A binder for this site on ATP synthase subunit delta from Bacillales has to cover a helical patch of leucine, valine and phenylalanine side chains while accommodating a polar, mostly acidic rim. The starting design is a 66-residue helical minibinder. All structures and effects on binding described here come from computation, not experiment.

Target sequence: MSKSTAAQRYAIALFELAQQKNELQSVENDLRELKVVWNGNKDLKTLFTSPKLSLDKKKELIREVFANANPIVINTLLVLIDKKRLSEVSDIISEFMTLSNEAQGIAEAKVYTTRDLTEEERASVSSVFAKNVGKQSLRIQNIVDPSIIGGIRVQIGNRIYDSTLSTKLDRLKRNLIG

Starting binder sequence: SSEEEELRLLFELSEIMKEGQEEIRRAKAQGASKEEIERLLDEYLSEFAKVLAELWNLRRARRARQ

The predicted pose of the binder on its target:
């Protein structure tokens, strides 16, 4: 329970602004890529948290690097620089994604398979297992793992479904209809 | 491939920071002025920004194809 109250407040404000302007998807897409870039580059974090660079230099870099990002995202980064909270950007993005998923009825899912899922297979997995967790759809991260037992495993939060469990769900569904 | 290009860019970012900081340390040891140190800093930060922007654009383009 050590989440920053400020990170939550920034995420809520960012989400409400993106929603009001009907730009939620564009903002989501940029934030997902920003999180990967931010988390994947140690030198980037060191540079932007260093007191050796002035706030003006940091802002100049943000405007140059992210010139084609959604302006809502750019402006959020500039505000975080002014408040000296840019180190919280990954947490802010995570909170934003939670809010966005809840509003869209999306559950995040890790789907382990021995080979890549086709688009049809992804749609089938989403349709079946989103219903099991009371959601409209899944955002699937397909992880290829040749060692998985049964050929497929679906993880949604704390729930785990494998080939044997899927068979049981299909049987139960048929029993309820019949 | 796009994944090979991403790894190249990540490696390049690390090298730019390392080389830039080394150049500044060397210049300080040789008695460079404060203005020359700031110029060296600006030069390597500009190079870092160019490569980082390339990485950002590569990732956005990849997402757009999905």
């Amino acid at each position: 329970m050590s989440k920053s109250t400020a990170a939550q407040r920034y995420a809520i404000a960012l989400f409400e602004l993106a929603q009001q302007k009907n730009e939620l998807q564009s903002v989501e897409n940029d934030l997902r890529e920003l999180k990967v870039v931010w988390n994947g580059n140690k030198d980037l974090k060191t540079l932007f948290t260093s007191p050796k660079l002035s706030l003006d230099k940091k802002k100049e870099l943000i405007r140059e690097v992210f010139a084609n990002a959604n302006p809502i995202v750019i402006n959020t980064l500039l505000v975080l620089i002014d408040k000296k909270r840019l180190s919280e950007v990954s947490d802010i993005i995570s909170e934003f994604m939670t809010l966005s998923n809840e509003a869209q009825g999306i559950a995040e899912a890790k789907v382990y398979t021995t080979r890549d899922l086709t688009e049809e297979e992804r749609a089938s997995v989403s349709s079946v297992f989103a219903k099991n967790v009371g959601k409209q759809s899944l955002r699937i991260q397909n992880i290829v793992d040749p060692s998985i037992i049964g050929g497929i495993r679906v993880q949604i939060g704390n729930r785990i479904y494998d080939s044997t469990l899927s068979t049981k769900l299909d049987r139960l569904k048929r029993n309820l209809i019949g | 491939s796009s994944e090979e290009e991403e790894l190249r860019l990540l490696f390049e970012l690390s090298e730019i920071m390392k080389e830039g900081q080394e150049e500044i340390r060397r210049a300080k040891a040789q008695g460079a002025s404060k203005e020359e140190i700031e110029r060296l800093l600006d030069e390597y930060l500009s190079e870092f920004a160019k490569v980082l922007a390339e990485l950002w654009n590569l990732r956005r383009a990849r997402r757009a194809r999905q």

Each round makes an edit to the parent, the best binder so far. Round 1 tests L52I, at a helix 2 leucine that rests against target L44 and V65. In the prediction, the mutant looks like a large step backward and is dropped. No reliable binding mode emerges, which suggests that a β-branched side chain fits this spot poorly.

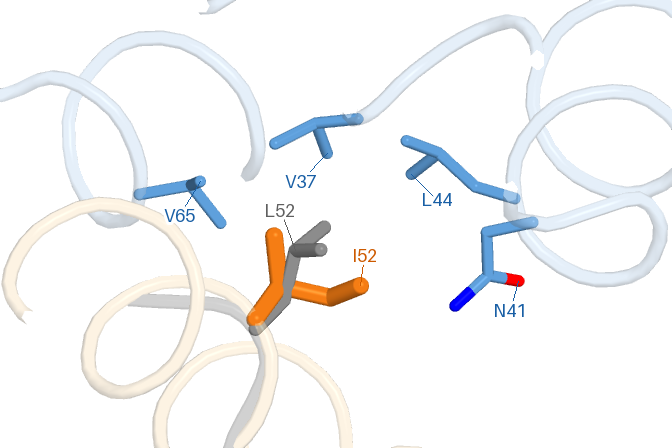
L52I beside target V37, N41, L44 and V65, with the old side chain gray, the new one orange and target residues blue. Here and below, any dashes link polar atoms that lie close in one sampled model; the text counts only contacts that most of the models share.

Round 2 makes A49L, at a helix 2 alanine touching target E64. Versus the parent, the variant is predicted to be a far weaker binder, so alanine stays. The complex cannot be modelled with confidence, perhaps because leucine needs more room than is available.

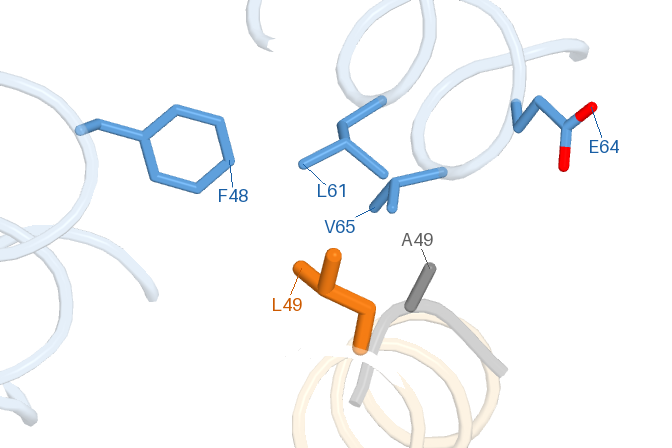
A49L with target F48, L61, E64 and V65.

Round 3 introduces L10F in helix 1, where leucine only grazes target G40 and N41. The edit seems to enhance predicted affinity and is carried forward. F10 lies against target V37, G40 and N41 and makes a backbone hydrogen bond to N41. Binder S14 gains hydrogen bonds to target N41 and D43, and binder E38 a salt bridge to target K57. The ring probably fills a gap and seats helix 1 more closely.

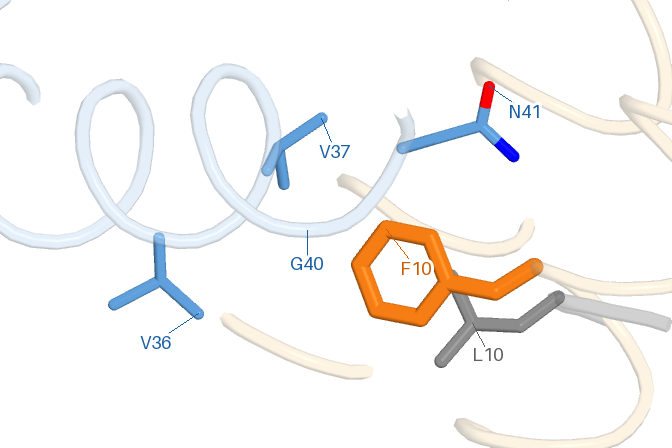
L10F with target V36, V37, G40 and N41.

Round 4 tests R59H, at a helix 2 arginine that lies across target E33 and V36 and pairs with the charge of E33. Against the target, the variant is predicted to perform far worse than the parent and is discarded. Histidine touches target E33, V36 and V37 but forms no salt bridge. Binder F10 loses target V37, and binder F10 and S14 lose their hydrogen bonds to target N41, so the imidazole may disturb the seating of helix 1.

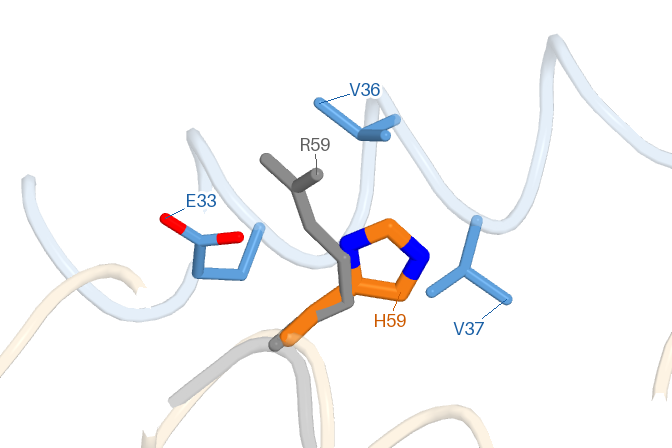
R59H with target E33, V36 and V37.

Round 5 makes R59K, keeping a positive charge beside target E33 and V36. The modelled mutant looks like a major setback, and arginine is retained. Its placement on the target is uncertain, so contacts offer no explanation, but charge alone appears insufficient here.

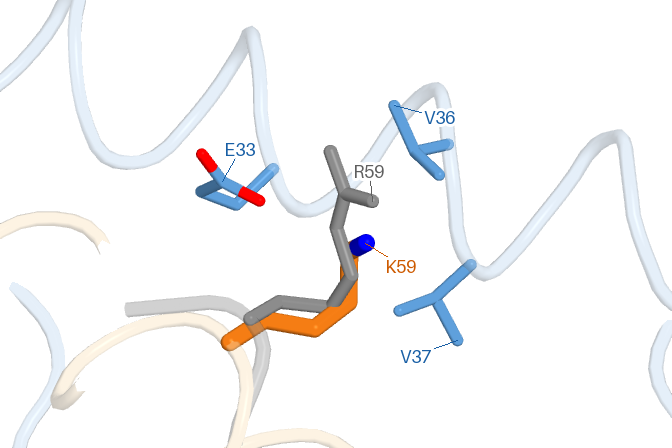
R59K with target E33, V36 and V37.

Round 6 revisits the leucine on target L44 and V65 with L52Y. Relative to the parent, the variant is expected to bind much more weakly and is rejected. It yields no dependable complex. Since both an isomer and a larger aromatic fare badly, the site probably selects for the shape of leucine.

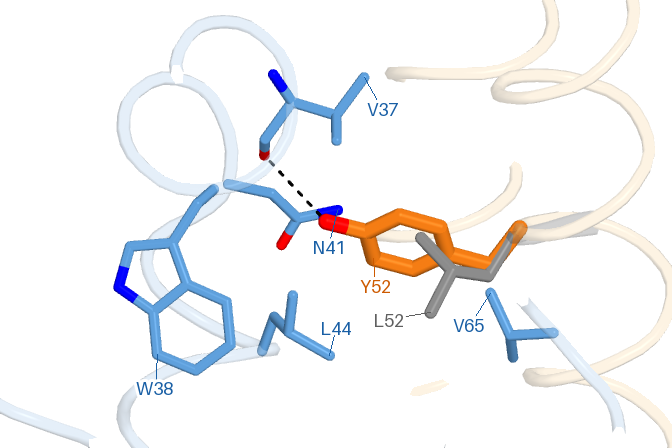
L52Y with target V37, W38, N41, L44 and V65.

Round 7 tests F10W, enlarging the ring that covers target V37, G40 and N41. The edit seems to leave computed affinity about intact, and the parent keeps phenylalanine. Tryptophan covers the same residues, but the hydrogen bonds from binder positions 10 and 14 disappear, as does the contact of binder M17 with target L47. The larger surface may offset these losses.

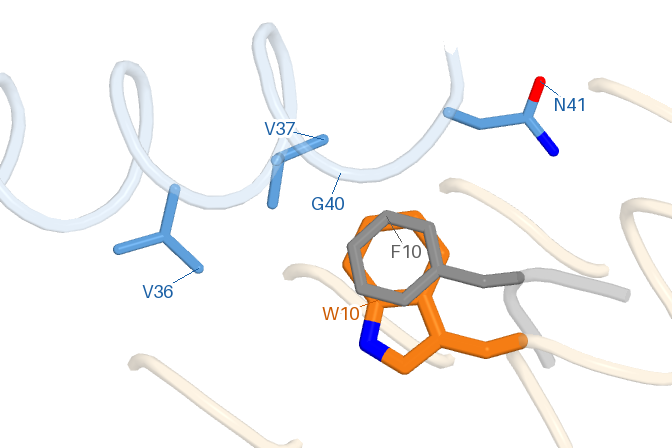
F10W with target V36, V37, G40 and N41.

Round 8 makes R63A near the end of helix 2, where arginine touches target N29 and forms a salt bridge with target E33, close to the positive target R32. The variant performs better than the parent in the prediction and replaces it. Alanine retains only a contact with E33. Relief of the repulsion from R32 plausibly outweighs the lost ion pair.

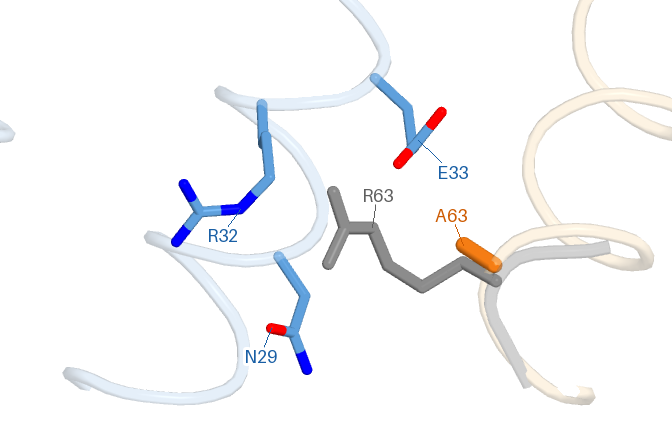
R63A with target N29, R32 and E33.

Round 9 introduces A49F at the alanine facing target E64. As computed, the mutant looks like a large step backward and is set aside. The ring reaches target L47, F48, L61 and V65, and binder F48 and R60 add contacts, but binder F10 and S14 lose their hydrogen bonds to the target. The added bulk probably shifts the binder at the expense of helix 1.

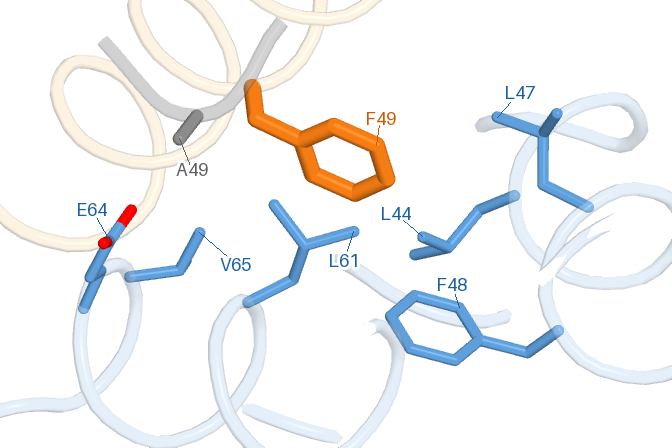
A49F with target L44, L47, F48, L61, E64 and V65.

Round 10 tests R59L, removing the charge from the side chain that spans target E33 and V36. Versus the parent, the variant is predicted to be about as good a binder, and R59 remains. Leucine keeps both packing contacts without the salt bridge. Given the histidine and lysine results, fit may matter more than charge, although those edits were made before R63A.

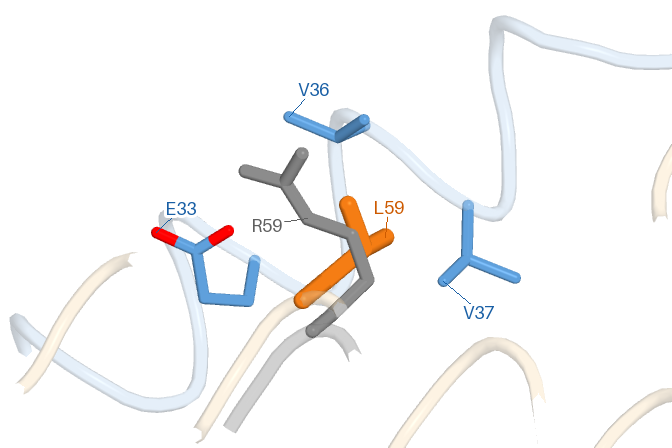
R59L with target E33, V36 and V37.

Round 11 makes E6K, reversing the charge of a helix 1 residue that just brushes target V36. The edit seems to diminish predicted affinity sharply and is not kept. Lysine finds no lasting partner, and binder F10 loses target V37 while binder R60 gains packing against target N68. These small changes do not readily explain so large an effect.

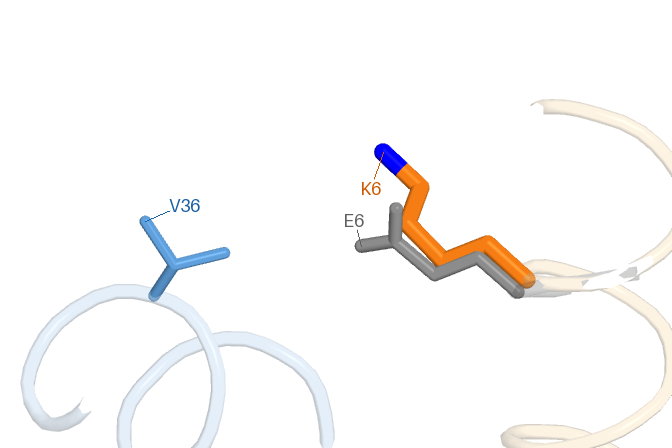
E6K with target V36.

Round 12 places A49P at the alanine next to target E64. Against the target, the variant is computed to perform far worse than the parent, which stands. Proline touches target L61 and E64, but binder F10 and S14 lose their hydrogen bonds to target N41, and binder K28 approaches the like-charged target K52. Proline probably distorts helix 2. Together with the leucine and phenylalanine results, this suggests a need for a small, helix-friendly residue.

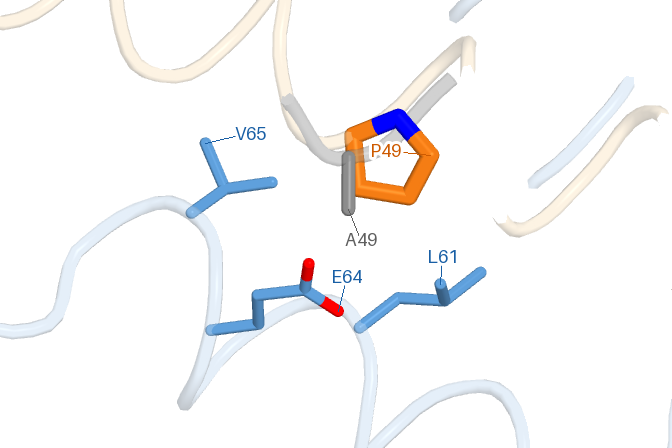
A49P with target L61 and E64.

Round 13 tests A53R, at a helix 2 alanine resting on target V65. The modelled mutant looks like an improvement and becomes the parent. Arginine keeps the V65 contact and adds a salt bridge to target E64, while binder R60 settles against target N68. The side chain likely suits this boundary, with its aliphatic stem on the patch and its charge on the rim.

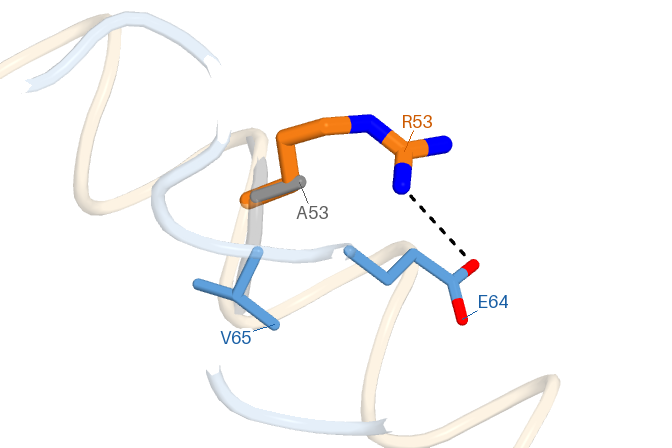
A53R with target E64 and V65.

Round 14 makes K18R, at a helix 1 lysine with no persistent target contact. Compared with the parent, the variant is expected to bind about equally well, and lysine stays. Arginine also finds no partner, as might be expected for a conservative change outside the interface.

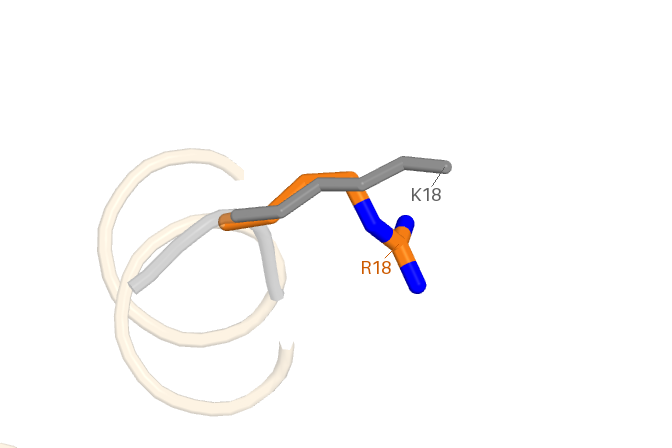
K18R, with no target residue near enough to be drawn.

Round 15 introduces W56L in helix 2, where tryptophan contacts target D30, E33, L34, F66 and A69 and hydrogen bonds to target N68. The edit seems to reduce predicted affinity greatly and is rejected. Leucine reaches only target V37 and F66. Hydrogen bonds from binder F10 and S14 to target N41, and from binder N57 to target N68, are also lost. The broad indole probably anchors this end of the interface.

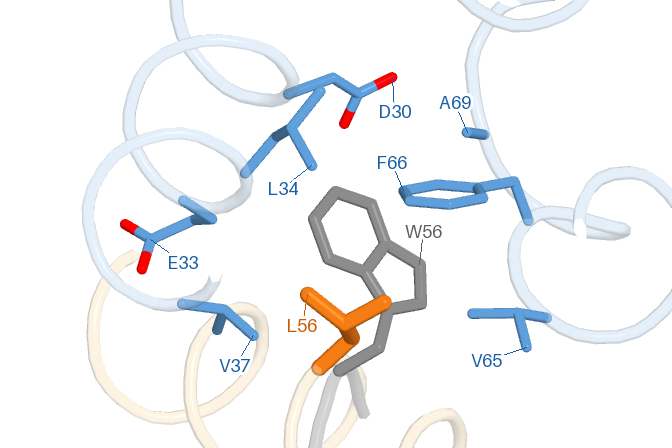
W56L with target D30, E33, L34, V37, V65, F66 and A69.

The best design overall is L10F/A53R/R63A. Its interface is modelled with confidence, and it is predicted to bind far better than the starting design.

Final binder sequence: SSEEEELRLFFELSEIMKEGQEEIRRAKAQGASKEEIERLLDEYLSEFAKVLRELWNLRRARAARQ

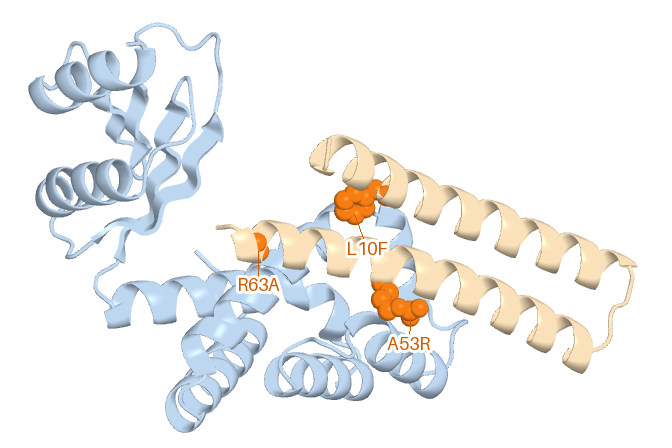
The final complex, with the target pale blue, the binder pale orange and the side chains of L10F/A53R/R63A as orange spheres.

For this target, the predictions favor a hydrophobic face on helix 2, with leucine at binder position 52 against target L44 and V65 and tryptophan at 56 against target L34 and F66. Binder L45, F48 and L55 extend that face but were not varied. Position 49 does best as alanine, and position 10 as an aromatic residue over target V37, G40 and N41.

At the rim, the predictions favor arginine at binder position 53 for target E64, arginine or leucine at 59 across target E33 and V36, and alanine over arginine at 63, near target R32. On the binder, they disfavor bulk or proline at 49, isoleucine or tyrosine at 52, leucine at 56, histidine or lysine at 59, and lysine in place of E6.